# Reshaping a minibinder against a Hymenobacter DUF7668 protein

The target, a DUF7668 domain-containing protein from Hymenobacter (possibly just one domain of it): MAAGLFLGYLAIMNQHLSALMTQVVIDLVNGNYQKLVDESQEERQKPEWLEEAVRQYPGKLTQPPAEAFDGMDVYEIDGTHQVLAEFDLWVNNEPSDLTVKVLVYQPYENMRYTVWDLLVM

The starting design, a 66-residue minibinder: QEKVWLRAIPDAETGLYTVYAYPIDDDNGRGEPLFSFIATAEEHRVLRAIHKELRPEWYNLRRISN

Here is the predicted structure of the unmutated complex.
């Protein structure tokens, strides 16, 4: 029973996180940098910094296929109620090394987040 | 031993990466880098893979999916 409840919790969490990251990526692809900053819960990024990060990267940012989000990296941050989700953006319809990092707050269904970083590591 | 974090910028013409090292306390990279160097795409790929392997331990992160 406990293992079944834990697996159900993870599946629901992953559904929310994938939906959230999909929307963030849509906004990056469409250049909606001010929206992303306005929705962020913490002052971390500025619209011009997100725009510059995208502009500096060679090629055109493109929408990934839906299945790409199944492979995003998700980390719990010890001692917090927060999760860090990391997704490698797609450029010219291929995966790239340009990574968006999104900090996500519990409860996950509220879709509260902060765009934390957008960079090549 | 001083810990740094790395940020890279690819050059479309050459395919090389300019890698900037920042003090660990400048985690947004808006200050002055401590140093920089040029890496090939292959060198950068290796550095990135090593960094991704080490980050969870350095930042108290626990992976819960891929």
């Amino acid at each position: 029973m406990a293992a079944g409840l834990f697996l159900g919790y993870l599946a629901i969490m992953n559904q929310h996180l994938s939906a959230l990251m999909t929307q963030v990526v849509i906004d990056l692809v469409n250049g909606n940098y001010q929206k992303l900053v306005d929705e962020s819960q913490e002052e971390r990024q500025k619209p011009e910094w997100l725009e510059e990060a995208v502009r500096q990267y060679p090629g055109k940012l493109t929408q990934p296929p839906a299945e790409a989000f199944d492979g995003m990296d998700v980390y719990e941050i010890d001692g917090t109620h927060q999760v860090l989700a990391e997704f490698d953006l797609w450029v010219n319809n291929e995966p790239s090394d340009l990574t968006v990092k999104v900090l996500v707050y519990q409860p996950y269904e509220n879709m509260r987040y902060t765009v934390w970083d957008l960079l090549v590591m | 031993q001083e810990k740094v974090w790395l940020r890279a910028i690819p050059d479309a013409e050459t395919g090389l990466y300019t890698v900037y090292a920042y003090p660990i306390d400048d985690d947004n990279g808006r200050g002055e880098p401590l140093f920089s160097f040029i890496a090939t795409a292959e060198e950068h790929r290796v550095l990135r893979a090593i960094h991704k392997e080490l980050r969870p331990e350095w930042y108290n992160l626990r992976r819960i999916s891929n």

The site centred on the target's strands. Binder R62 and I64 paired backbones with target E76 and V74, while binder A8 did the same with target V120. From the binder's helix, R48, K52 and R55 formed salt bridges with target D88, D73 and E86, respectively. Binder P10 rested against target Y57 and P58, and binder D27 reached target R44.

All structures and changes in binding described here came from computation, not from experiments. Each mutant was made from the parent, meaning the best design so far, and compared with it.

## 1. R48Y

R48Y was predicted to weaken binding severely. In the parent, this helix arginine formed a salt bridge with target D88, hydrogen-bonded to T99 and lay against D97 and M121. The mutant could not be placed reliably on the target, plausibly because tyrosine lacks arginine's charge and flexible reach.

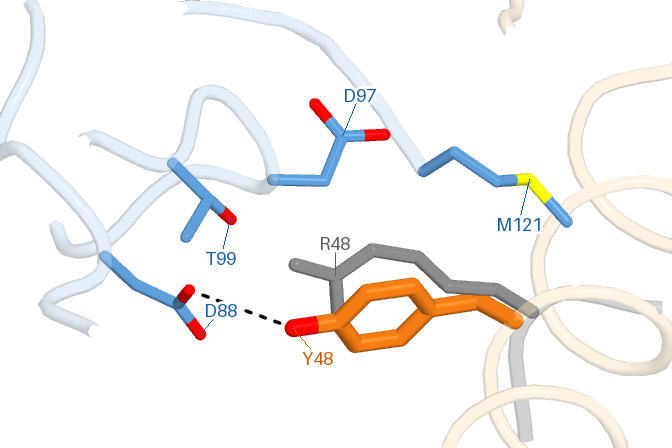
R48Y beside target D88, D97, T99 and M121, with the old side chain gray, the new one orange and target residues blue. These views use one predicted model apiece and draw its polar contacts as dashes; the discussion ignores those that don't recur across predictions.

## 2. N28D

With N28D, the modelled interface was essentially unchanged. The loop asparagine only grazed target R44 and W49, and aspartate only grazed R44. The added negative charge found no salt bridge, and the swap was not kept.

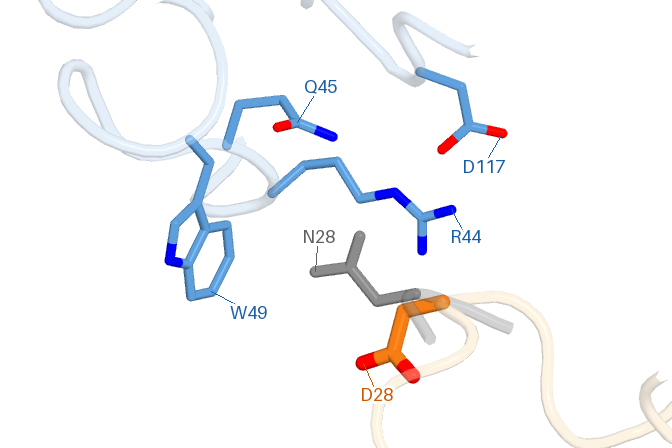
N28D near target R44, Q45, W49 and D117.

## 3. N28K

The predicted effect of N28K was neutral, so the parent stayed. Lysine also just brushed target R44. Since neither charge made a difference, these side chains probably engaged the target too loosely for charge to count.

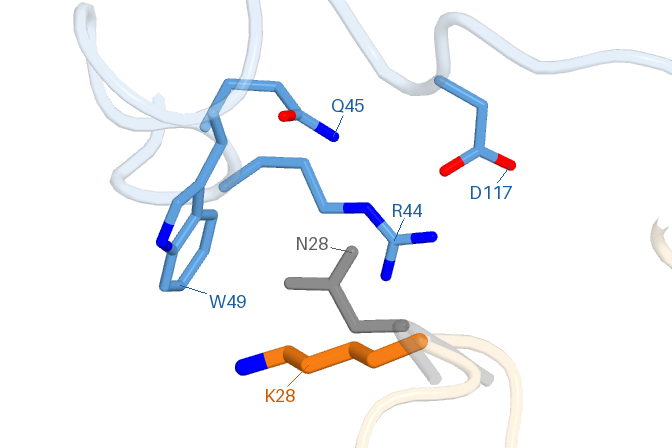
N28K near target R44, Q45, W49 and D117.

## 4. A8F + R48Y

A8F + R48Y was a far poorer predicted binder. In the parent, A8 sat against target V120 and R48 paired with target D88, but the mutant had no dependable bound arrangement. R48Y alone had done similar damage, so the effect of phenylalanine in the binder's first strand could not be separated out.

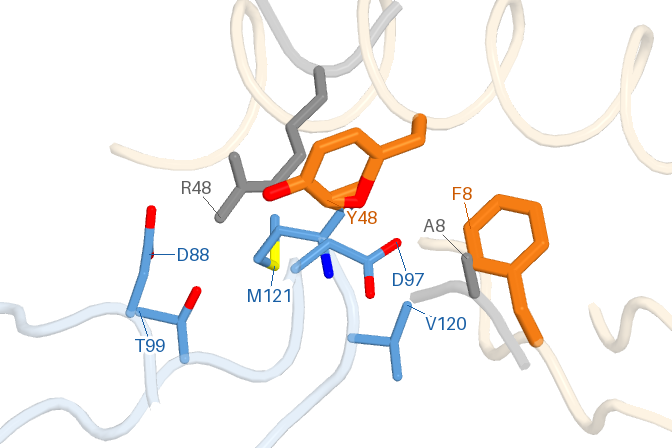
A8F + R48Y with target D88, D97, T99, V120 and M121.

## 5. R48E

The modelled interface deteriorated sharply with R48E. An acid replaced the arginine beside target D88 and D97, and again no reliable placement emerged. Repulsion may have contributed, but neutral tyrosine had fared badly too, suggesting that the shared problem was losing arginine's interactions.

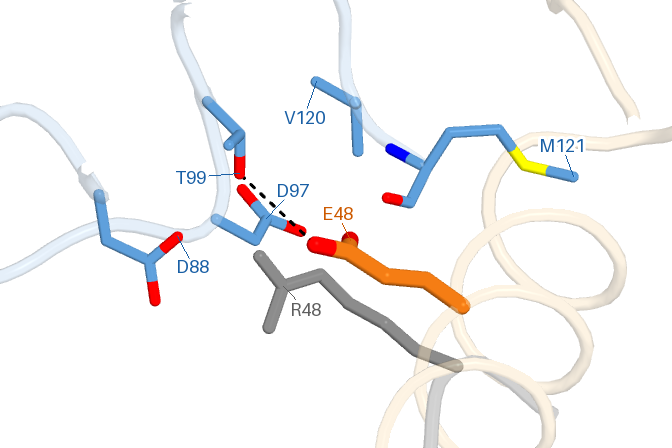
R48E with target D88, D97, T99, V120 and M121.

## 6. N60G + R62K

N60G + R62K left predicted binding about the same and was not kept. In the loop, glycine gave up asparagine's packing against target D78, and in the fourth strand, lysine lost arginine's salt bridge to target E76. Both positions retained their backbone hydrogen bonds, which need no particular side chain and may explain the tolerance.

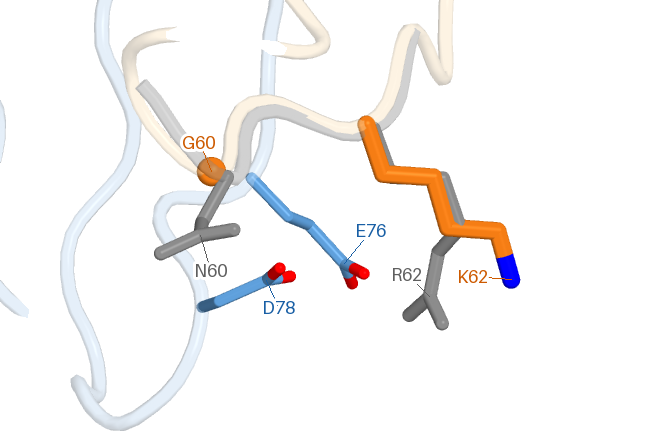
N60G + R62K beside target E76 and D78.

## 7. N28Q + N60G

N28Q + N60G was predicted to strengthen binding and became the parent. Glutamine, one methylene longer than asparagine, turned a glancing touch on target R44 into packing and a hydrogen bond to its backbone. Binder G60 kept the backbone bond to target D78, and binder R62 gained a salt bridge to that aspartate. Glutamine's reach was a plausible explanation, but neither swap was tested alone, so the credit belonged to the pair.

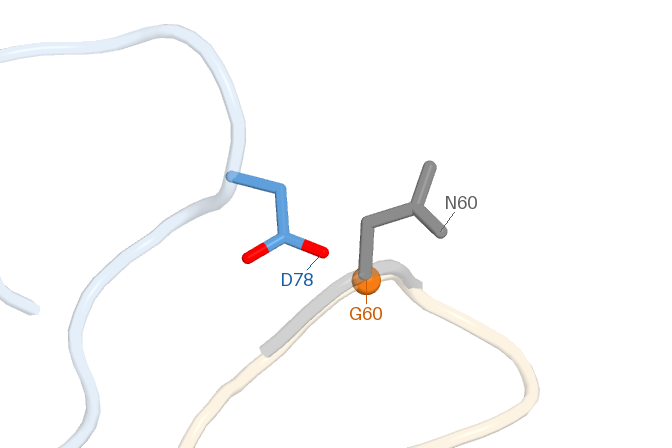
The N60G swap beside target D78.

## 8. Y20F + L47V

Y20F + L47V made little difference to predicted binding and was set aside. Neither position, in the second strand and the helix respectively, held a steady target contact before or after. Elsewhere, binder Y17 and L61 gained packing with target V120 and L84, while binder R30 and H51 lost theirs with target W49 and M121. These shifts may have cancelled out.

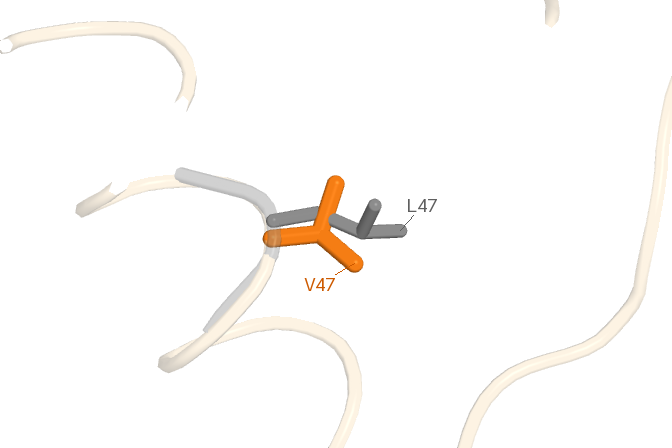
The L47V swap, with no target residue close enough to be drawn.

## 9. D27E

The predicted effect of D27E was negative. Either acid in this loop formed a salt bridge with target R44, although the mutant lost the bridge between binder R62 and target D78. The local contacts did not explain why the shorter aspartate was preferred.

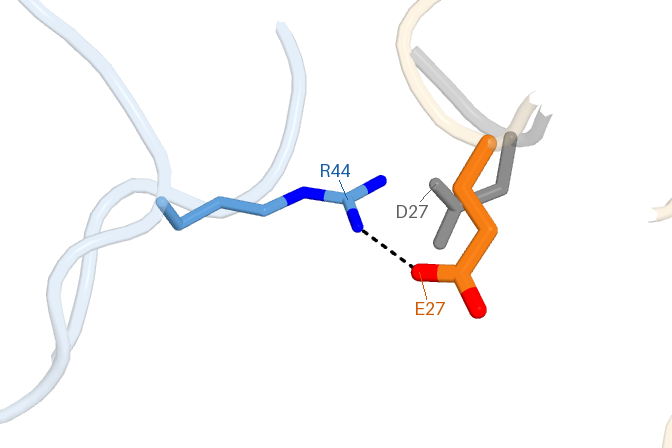
D27E beside target R44.

## 10. W5Y

The modelled interface improved with W5Y, which was carried forward. Tryptophan in the first strand had scarcely reached target L119, whereas tyrosine settled against it and hydrogen-bonded to target K101 and D117. Binder R7 gained a salt bridge to target D117, and binder Y17 met target V120, while binder H51 lost its packing with target M121 and binder R62 its bridge to target D78. Either the smaller ring or the new polar contacts could have been responsible.

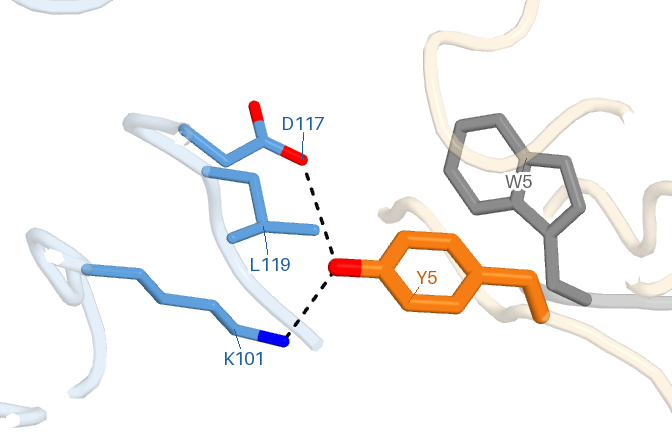
W5Y with target K101, D117 and L119.

## 11. R55N

R55N was predicted to bind about as well as the parent, which was retained. The helix arginine had bridged to target E86 and touched M121, but also sat near the positive K101. Asparagine only skimmed target K101, so lost attraction may have been balanced by relief from repulsion.

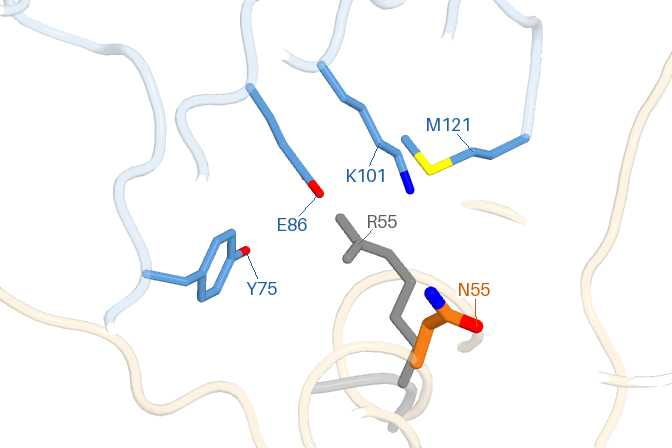
R55N with target Y75, E86, K101 and M121.

## 12. P10E

P10E was predicted to diminish binding greatly. Proline in the first strand had nestled against target Y57 and P58, while glutamate made only faint contact with P58. Binder Y17 also lost its packing against target D97 and V120. A compact, nonpolar ring probably suited this patch much better than a flexible, charged chain.

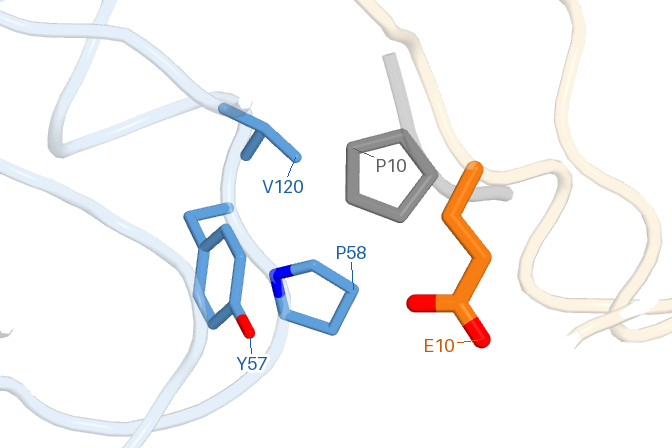
P10E with target Y57, P58 and V120.

## 13. Q28P

Q28P gave a poorer predicted binder. Proline still leaned on target R44 but could not donate glutamine's hydrogen bond to its backbone. The links from binder Y5 to target K101 and from binder R7 to target D117 also disappeared. This supported a role for glutamine's hydrogen bond, though proline's rigidity may also have disturbed the loop.

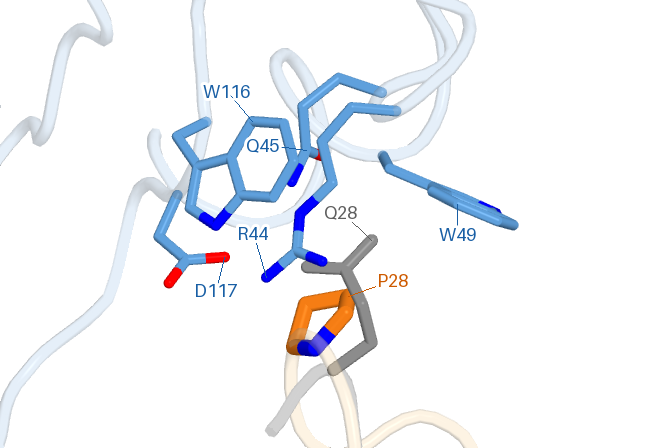
Q28P near target R44, Q45, W49, W116 and D117.

## 14. A8W

With A8W, the modelled interface deteriorated badly. Tryptophan still touched target V120, but alanine's backbone hydrogen bond to it was gone. Binder Y5 lost its bond to target K101, and binder R7 its contacts with target D117 and L119. New contacts from binder H44 to target D97 and V120 did not compensate. The bulky ring likely pushed the first strand away from the target.

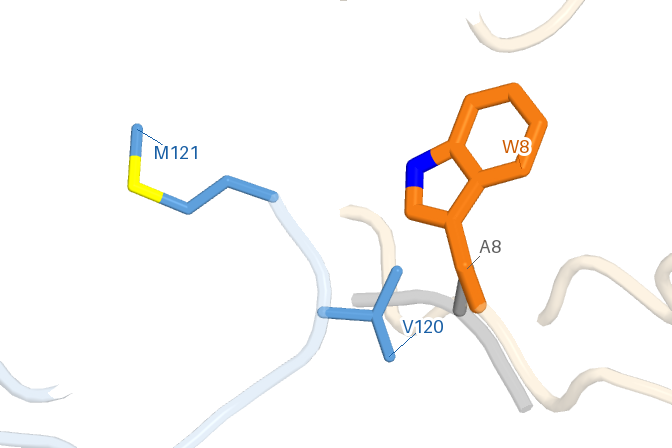
A8W beside target V120 and M121.

## 15. Y5F

Y5F was predicted to boost binding and became the parent. Removing the hydroxyl ended the hydrogen bonds to target K101 and D117, but the ring stayed against L119. Binder R7 lost its bridge to target D117, and binder D27 regained a backbone hydrogen bond with target R44.

Taken with W5Y, this suggested that the fit of a single aromatic ring mattered more than the polar contacts. Hydrogen bonds at an interface do not always repay the cost of taking polar groups out of water.

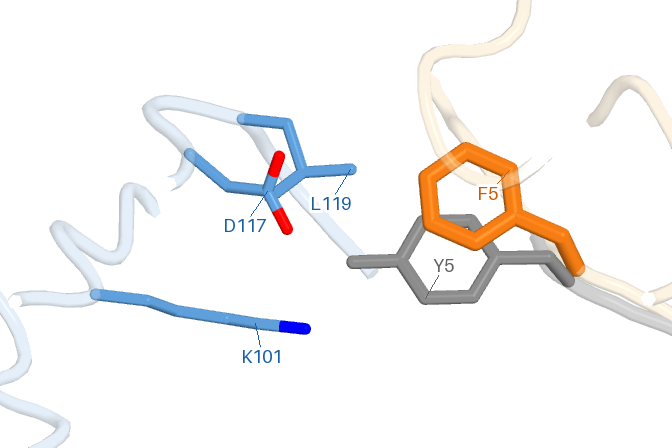
Y5F with target K101, D117 and L119.

## 16. F35Y

F35Y produced a better predicted binder and was kept. Neither residue at this third-strand position made a lasting contact with the target, so the contacts left the gain unexplained.

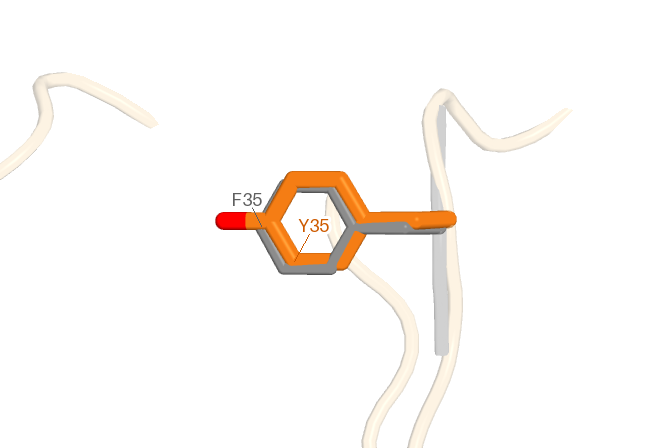
F35Y, with no target residue close enough to be drawn.

## 17. L61I

L61I had no appreciable predicted effect and was not adopted. In the fourth strand, isoleucine preserved leucine's contacts with target Y75 and I77 but not L84. Binder R7 regained its bridge to target D117, while binder K52 lost one to target D88. This hydrophobic patch appeared to accept either shape.

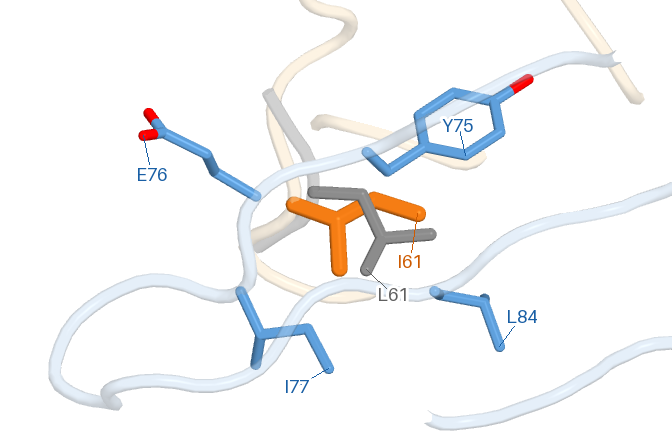
L61I with target Y75, E76, I77 and L84.

## The final design and what the predictions favor

The best design came from mutant 16 and carried W5F + N28Q + F35Y + N60G. It was a far better predicted binder than the start, with a confidently modelled interface.

Its sequence: QEKVFLRAIPDAETGLYTVYAYPIDDDQGRGEPLYSFIATAEEHRVLRAIHKELRPEWYGLRRISN

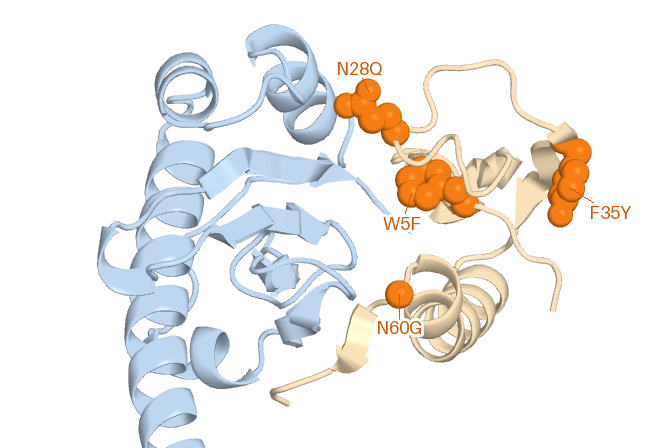
The final complex, with the target pale blue, the binder pale orange and side chains that differ from the start as orange spheres.

The predictions favor a binder that pairs backbones with target V120 and with target V74, E76 and D78, while presenting R48 to target D88, D97 and T99. On the binder's first strand, they favor a small residue at 8, proline at 10 against target Y57 and P58, and phenylalanine at 5 against target L119. Near target R44 they prefer binder D27 and Q28, the latter gained together with G60. Binder Y35 is favored for reasons the contacts do not show, while position 55 tolerates asparagine and 61 accepts leucine or isoleucine.

The predictions argue most strongly against tyrosine or glutamate at binder position 48, a bulky ring at 8 and glutamate at 10, and less strongly against glutamate at 27 or proline at 28.